# Fitting a minibinder to a DUF4145 domain

A phenylalanine sits on a helix of the target, a bacterial DUF4145 domain-containing protein, in a site that mixes hydrophobic and charged side chains. The binder has 67 residues. All structures and effects here come from computation, not experiment.

Target: MVANGLRKQLATITNETTRTFVEESIKALEARLYRSAIVLSWVGAVSVLYDHVLSTCLNNFNAEAVRREAKWKAAKTQDDLARMKEFDFLQVLAALSVIGKSVKEELEVCLKLRNGCGHPNSLVVGEQRASAHIEMLIQNVFAKF

Starting binder: MARSAATRRRRSRQLTRKILEILAKNGLLDLFSSPEGEAKIFKILDQADPAKPPTFDEFLEAYARAQ

Modelled complex:
Amino acid sequence: MVANGLRKQLATITNETTRTFVEESIKALEARLYRSAIVLSWVGAVSVLYDHVLSTCLNNFNAEAVRREAKWKAAKTQDDLARMKEFDFLQVLAALSVIGKSVKEELEVCLKLRNGCGHPNSLVVGEQRASAHIEMLIQNVFAKF
Amino acid sequence: MARSAATRRRRSRQLTRKILEILAKNGLLDLFSSPEGEAKIFKILDQADPAKPPTFDEFLEAYARAQ
């Protein structure tokens, strides 16, 4: 079960808010609340990537962000990074080789699924779709960063 | 205002993170792990003004009125 895979990743997550998102994603998944699990796991994964940028390559991130949008104000916090649309954030990470092109494309699929969950009654999501989303996040984000 | 429809949808998705952060900071993220909470929170996210994330008190009022 992907829930057990997420539990293994909790041991490596030191940011308290990030741990909370992942913990609640596990609870949602076990309760068969797949839309919540998808949304919570995505927010957790993005928080991991924000922490990586902040600790490892923030100057490079800000330089690439300004190159793409001249009005970009230099980010210093997760809240600052969240000003960038998540799709654009993935493009910047790929341009900096923080993630590979194939990983970026898989994360774009995850983002598209998360966006579909935001509309009540517009998307039915089962265990298999939620599990594939979460497994992708484990393999490409939680286990790597 | 007329140019805002696509922007509202994009900011509404980014608003999801803000609401979840508010819930986490106030010890209420577990609402999203219950069927009633899931339904109410997704309704709030769908109806939210993307330009103005709710305050904690505004979220609680919206949650009490949902469904």
């Amino acid at each position: 079960m992907v829930a057990n895979g997420l539990r293994k990743q909790l041991a490596t997550i030191t940011n308290e808010t990030t741990r909370t998102f992942v913990e609640e994603s596990i609870k949602a998944l076990e309760a068969r609340l797949y839309r919540s699990a998808i949304v919570l796991s995505w927010v957790g994964a993005v928080s991991v990537l924000y922490d990586h940028v902040l600790s490892t390559c923030l100057n490079n991130f800000n330089a690439e962000a300004v190159r793409r949008e001249a009005k970009w104000k230099a980010a210093k916090t997760q809240d600052d990074l969240a000003r960038m649309k998540e799709f654009d954030f993935l493009q910047v990470l790929a341009a900096l080789s923080v993630i590979g092109k194939s990983v970026k494309e898989e994360l774009e699929v995850c983002l598209k699924l998360r966006n579909g969950c935001g509309h009540p009654n517009s998307l039915v999501v089962g265990e298999q779709r939620a599990s594939a989303h979460i497994e992708m996040l484990i393999q490409n984000v939680f286990a790597k960063f | 205002m007329a140019r805002s429809a696509a922007t509202r949808r994009r900011r509404s998705r980014q608003l999801t993170r803000k609401i979840l952060e508010i819930l986490a900071k106030n010890g209420l993220l577990d609402l999203f792990s219950s069927p009633e909470g899931e339904a109410k929170i997704f309704k709030i996210l769908d109806q939210a003004d993307p330009a103005k994330p709710p305050t904690f008190d505004e979220f609680l009022e919206a949650y009490a009125r949902a469904q």

Each variant edits the parent, the best binder so far.

## R17P, E38P, F42Y

Q: Binder R17 hydrogen-bonds to target V43 and S47, E38 bonds to target S36, and F42 rests against target R35 and V39. How do R17P, E38P and F42Y rate for predicted binding?

A: Very harmful, most likely. No reliable pose emerges. Both prolines remove hydrogen-bonding side chains and may distort their helices.

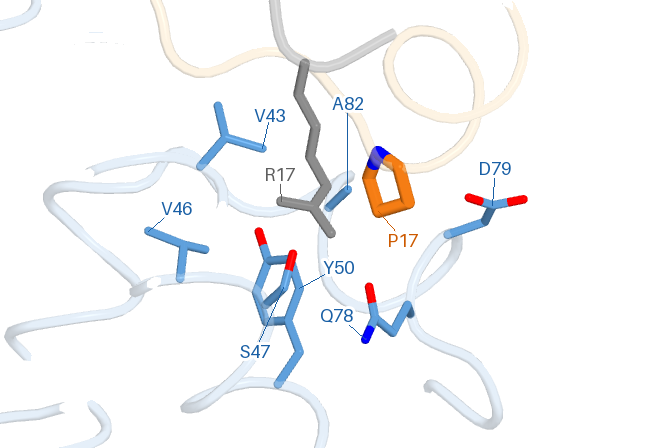
R17P overlaid on the parent's pose near target V43, S47 and Y50, with the old side chain gray, the new orange and target residues blue. These views use one predicted model apiece and draw its polar contacts as dashes; the text goes by what most predictions agree on, which may be fewer bonds.

## Q14R, E21P

Q: In binder helix 1, Q14 grazes target A82 and E21 lies near the like-charged target D79. Would the Q14R, E21P variant be predicted to bind better or worse?

A: Far worse, with no dependable placement. Proline may disrupt the helix, outweighing any relief from repulsion.

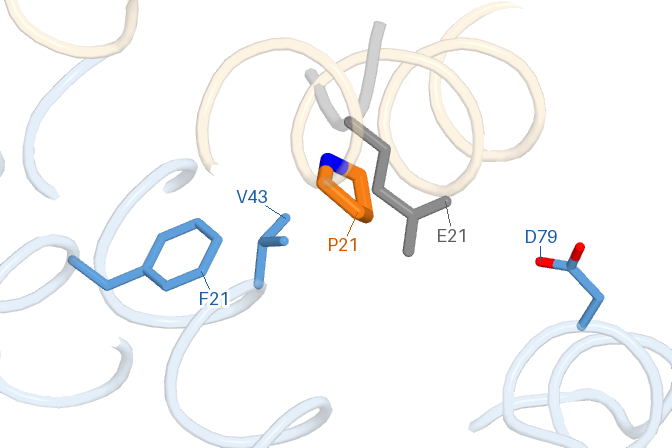
E21P near target F21, V43 and D79.

## S34A

Q: Binder S34, in a loop, only brushes target L33. Would S34A help or hurt the modelled interaction?

A: Hurt, badly, leaving the pose uncertain. So slight a contact cannot explain this; perhaps serine caps the start of helix 3.

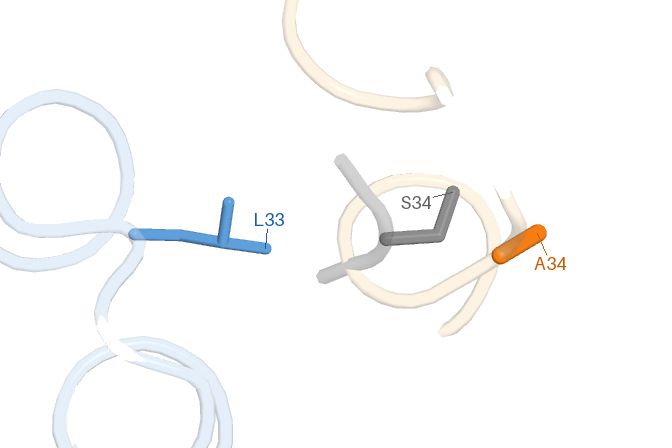
S34A beside target L33.

## R17D, E38Y

Q: Binder R17 hydrogen-bonds to target V43 and S47, and E38 to target S36. How do R17D and E38Y rate for predicted binding?

A: Strongly harmful, most likely. No convincing complex forms. Charge reversal near target D79 or a bulky ring against target S36 could be responsible.

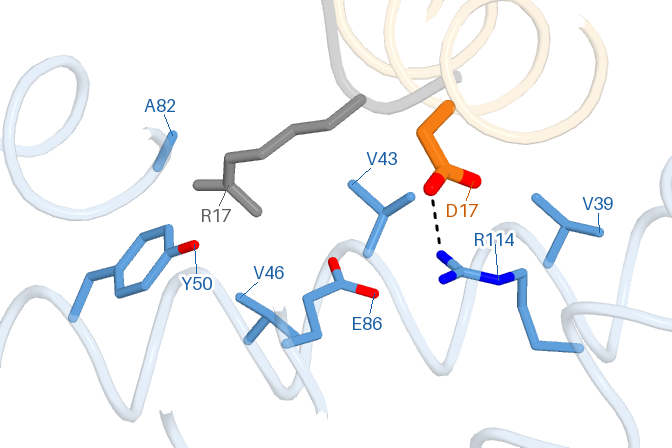
R17D near target V43, Y50 and A82.

## S33A

Q: Binder S33, in helix 2, hydrogen-bonds to target E24 and touches K27. Would the S33A variant be predicted to bind better or worse?

A: Better, and it becomes the parent. Alanine gives up the hydrogen bonds but nestles against target K27 and A28, suggesting that a small nonpolar group suits this spot.

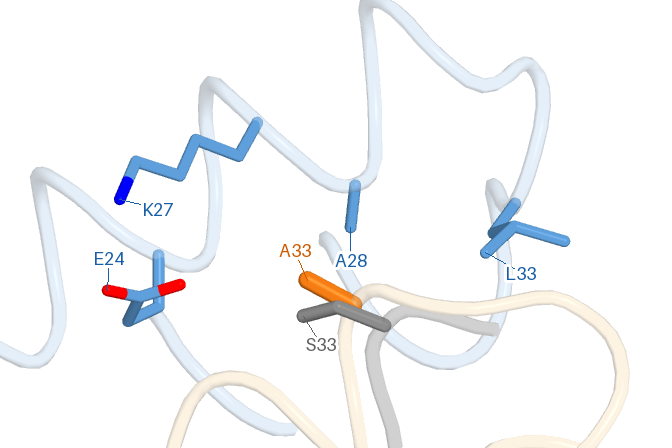
S33A beside target E24, K27 and A28.

## Q14L, L20A, L29F

Q: Binder Q14 now bonds to target A82's backbone, L20 meets target V43, and L29 lies against target T20, F21, E24 and L40. Would Q14L, L20A and L29F help or hurt the modelled interaction?

A: Hurt, greatly; no trustworthy pose remains. Alanine may leave a cavity, or phenylalanine may crowd leucine's niche.

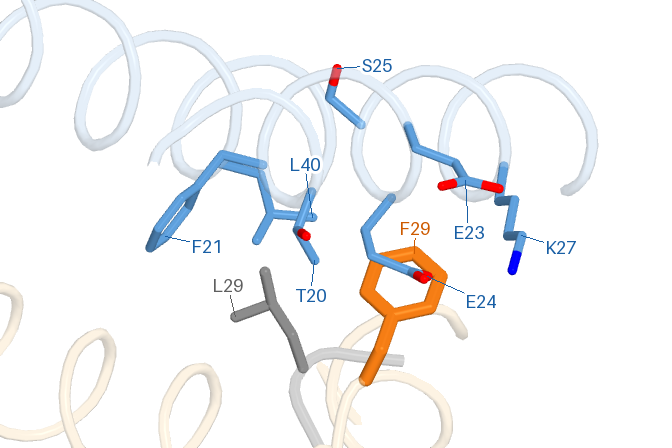
L29F overlaid on the parent's pose near target T20, F21, E24 and L40.

## Q14M

Q: Binder Q14 hydrogen-bonds to target A82's backbone. How does Q14M rate for predicted binding?

A: Neutral, most likely, so the parent stays. Methionine leans on target A82 while binder R13 takes up the backbone bond, possibly compensating.

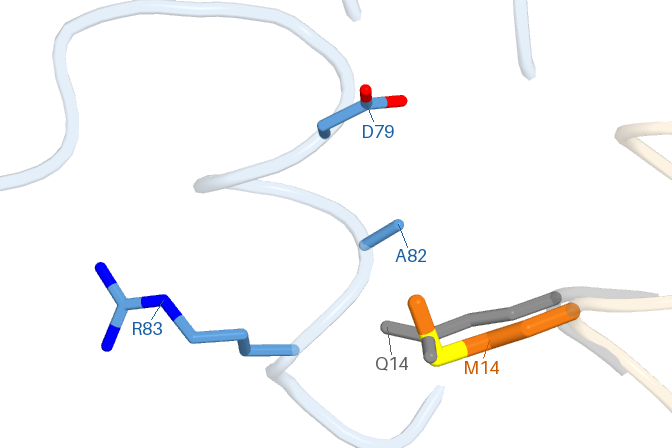
Q14M beside target D79, A82 and R83.

## R13Y, A24P

Q: In helix 1, binder R13 touches target R114 despite their like charges, and A24 touches target F21. Would the R13Y, A24P variant be predicted to bind better or worse?

A: Much worse, without a credible pose. Another helical proline is suspect, though losing arginine may also matter.

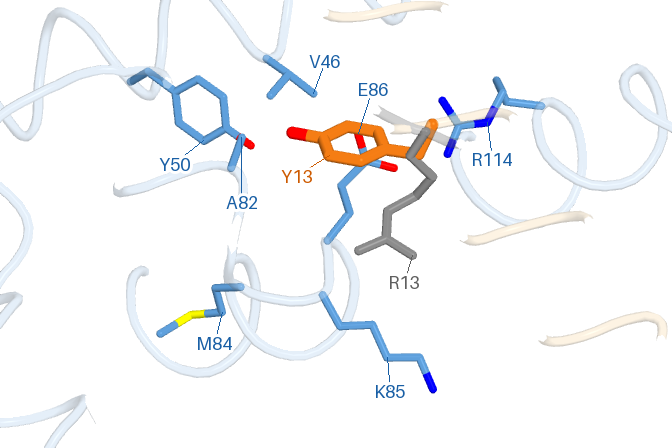
R13Y overlaid on the parent's pose near target A82, E86 and R114.

## K18R, F32L, A33V

Q: Binder K18 forms a salt bridge with target D79, F32 covers target S36, V39 and L40, and A33 meets target K27 and A28. Would K18R, F32L and A33V help or hurt the modelled interaction?

A: Hurt. Arginine scarcely reaches target D79, leucine loses target V39, and valine keeps alanine's partners. The missing bridge or valine's branching may outweigh a new bridge from binder D30 to target K27.

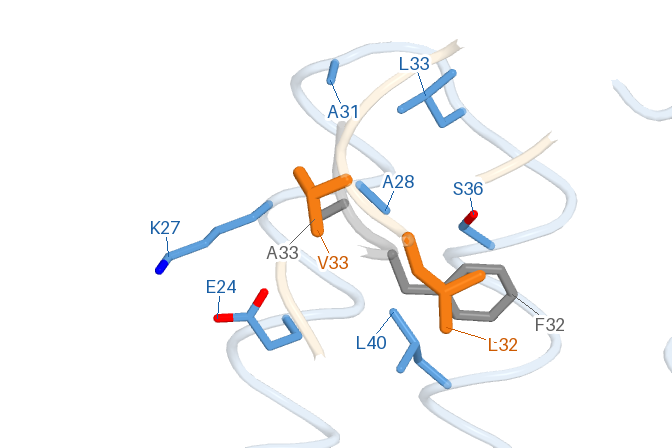
F32L and A33V near target K27, A28, S36 and L40.

## L20V, E21L, F32M

Q: Binder L20 touches target V43, E21 sits near target D79, and F32 covers target S36, V39 and L40. How do L20V, E21L and F32M rate for predicted binding?

A: Beneficial, most likely, and all three carry forward. Valine contacts target F21, L40 and V43, leucine removes a repulsive charge, and methionine retains target L40 and the backbone bond to S36. A better hydrophobic fit is plausible, though no edit is tested alone.

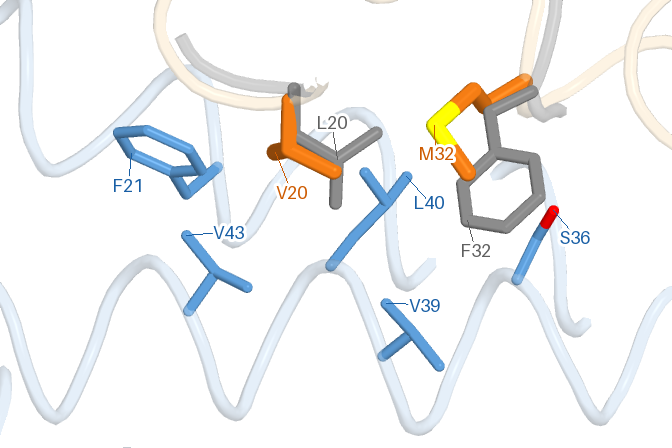
F32M and L20V near target F21, S36, L40 and V43.

## R13S, A33W, F42D

Q: Binder R13 now bonds to target N115, A33 meets target K27 and A28, and F42 lies across target R35, S36 and V39. Would the R13S, A33W, F42D variant be predicted to bind better or worse?

A: Far worse, with no settled pose. Serine shortens the reach, tryptophan probably crowds its site, and aspartate replaces a packing ring with a charge.

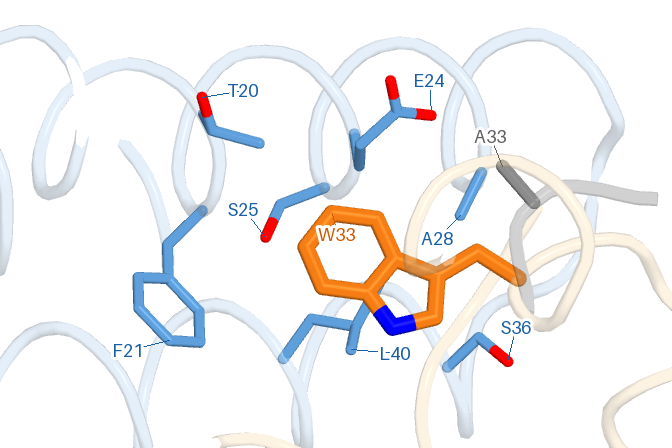
A33W overlaid on the parent's pose near target E24, A28 and S36.

## R10F, A24H

Q: In helix 1, binder R10 skims target K85 and A24 touches target F21. Would R10F and A24H help or hurt the modelled interaction?

A: Help, giving a new parent. Phenylalanine lies along target R83, M84 and K85. Histidine contacts target T17, T20 and F21 and bonds to T17's backbone. Either ring may contribute by covering more surface.

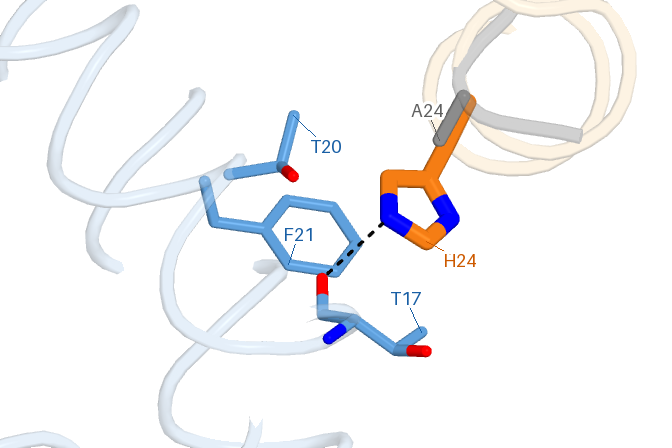
A24H beside target T17, T20 and F21.

## D30P

Q: Binder D30, in helix 2, hardly contacts target E24. How does D30P rate for predicted binding?

A: Neutral, most likely, and it is not kept. Proline rests on target E24, perhaps tolerated because it falls early in the helix.

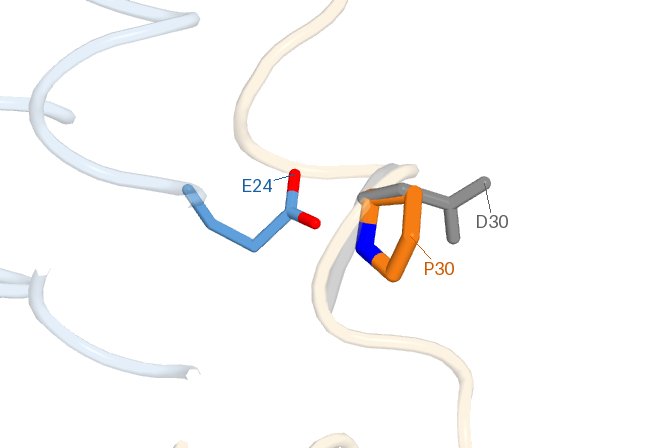
D30P beside target E24.

## M32T, A33H

Q: Binder M32 touches target L40 and bonds through its backbone to S36, while A33 meets target K27 and A28. Would the M32T, A33H variant be predicted to bind better or worse?

A: Much worse. Histidine bonds to target E24, but position 32 loses its backbone bond, and binder V20, L21 and L29 each lose packing. Bulk at 33 may pry the surfaces apart, though threonine could share the blame.

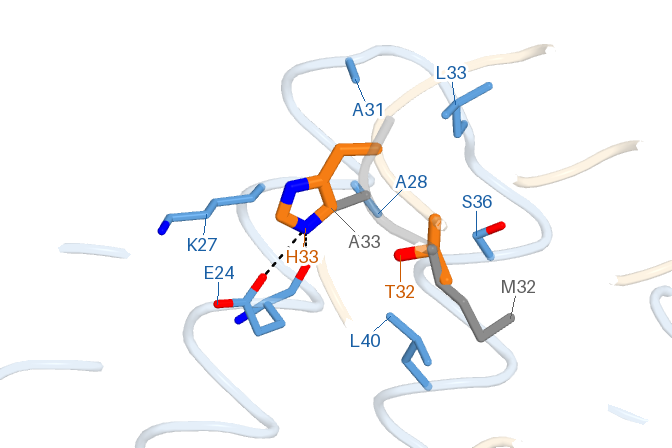
A33H and M32T near target E24, K27, A28, S36 and L40.

## R3L

Q: Binder R3, in helix 1, has no lasting target contact. Would R3L help or hurt the modelled interaction?

A: Neither, really, so the parent stays. Leucine finds no steady partner either, presumably being too distant.

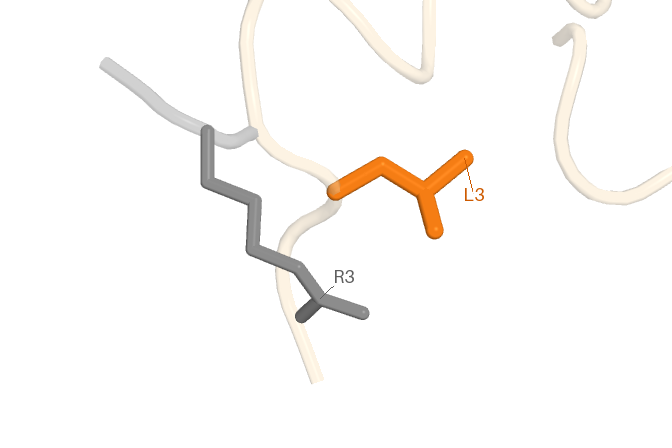
R3L with the old binder overlaid on the new pose and no target residue close enough to draw.

## R13L, P35A, F42Y

Q: Binder R13 bonds to target N115, P35 rests on target L33, and F42 spans target R35, S36 and V39. How do R13L, P35A and F42Y rate for predicted binding?

A: Harmful, most likely. Leucine keeps only target R114, alanine just grazes target L33, and tyrosine keeps only target R35. Binder D46 also loses its salt bridge to target R35. These losses probably add up.

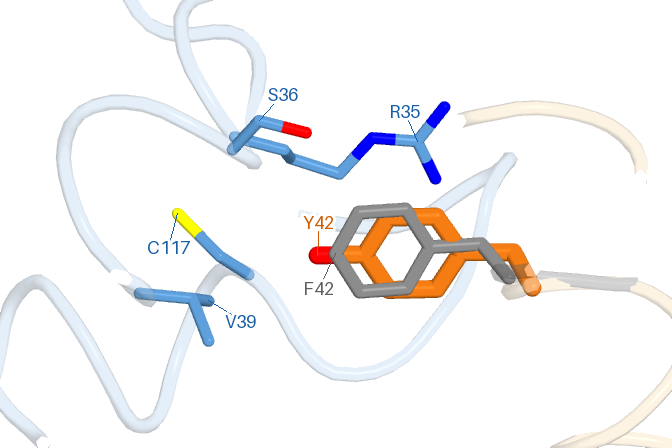
F42Y beside target R35, S36 and V39.

## E61A

Q: Binder E61, in helix 4, makes no consistent target contact. Would the E61A variant be predicted to bind better or worse?

A: Neither; about the same, and it is not kept. Alanine also appears to lie outside the interface.

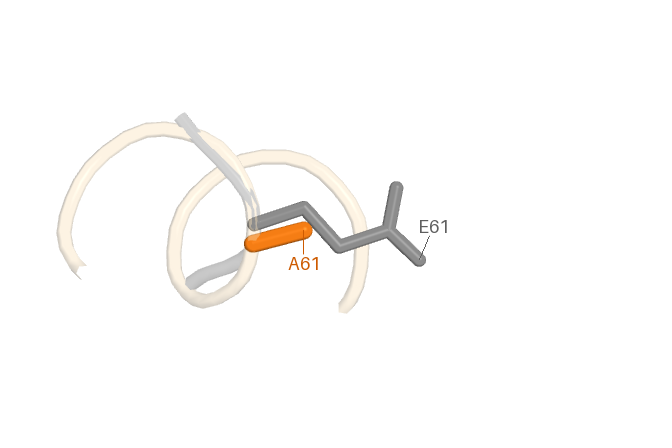
E61A, with no target residue close enough to draw.

## What the target wants

The best design carries R10F, L20V, E21L, A24H, F32M and S33A. It is predicted to bind far better than the starting binder, with a confidently modelled interface.

Final binder: MARSAATRRFRSRQLTRKIVLILHKNGLLDLMASPEGEAKIFKILDQADPAKPPTFDEFLEAYARAQ

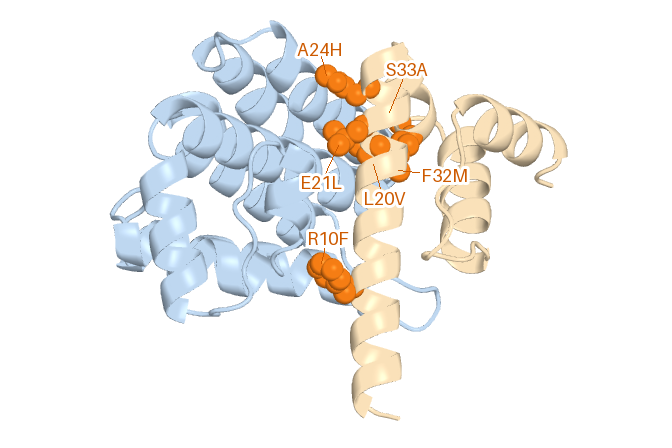
The final complex, with the target pale blue, the binder pale orange and the changed side chains as orange spheres.

The predictions favor hydrophobic binder residues V20, L21, L29 and M32 over target F21, L40 and V43, with a small alanine at 33 against target K27 and A28. Rings at binder 10 and 24, introduced together, extend the interface to target M84 and T17, while binder F42 covers target V39. The favored polar contacts join binder R13 to target N115, R17 to D79, E38 to S36 and D46 to R35.

They argue against replacing binder S34 with alanine. Less certainly, since these edits came in groups, they disfavor bulk at binder 33, losing R13, R17 or F42, and proline at 17, 21, 24 or 38.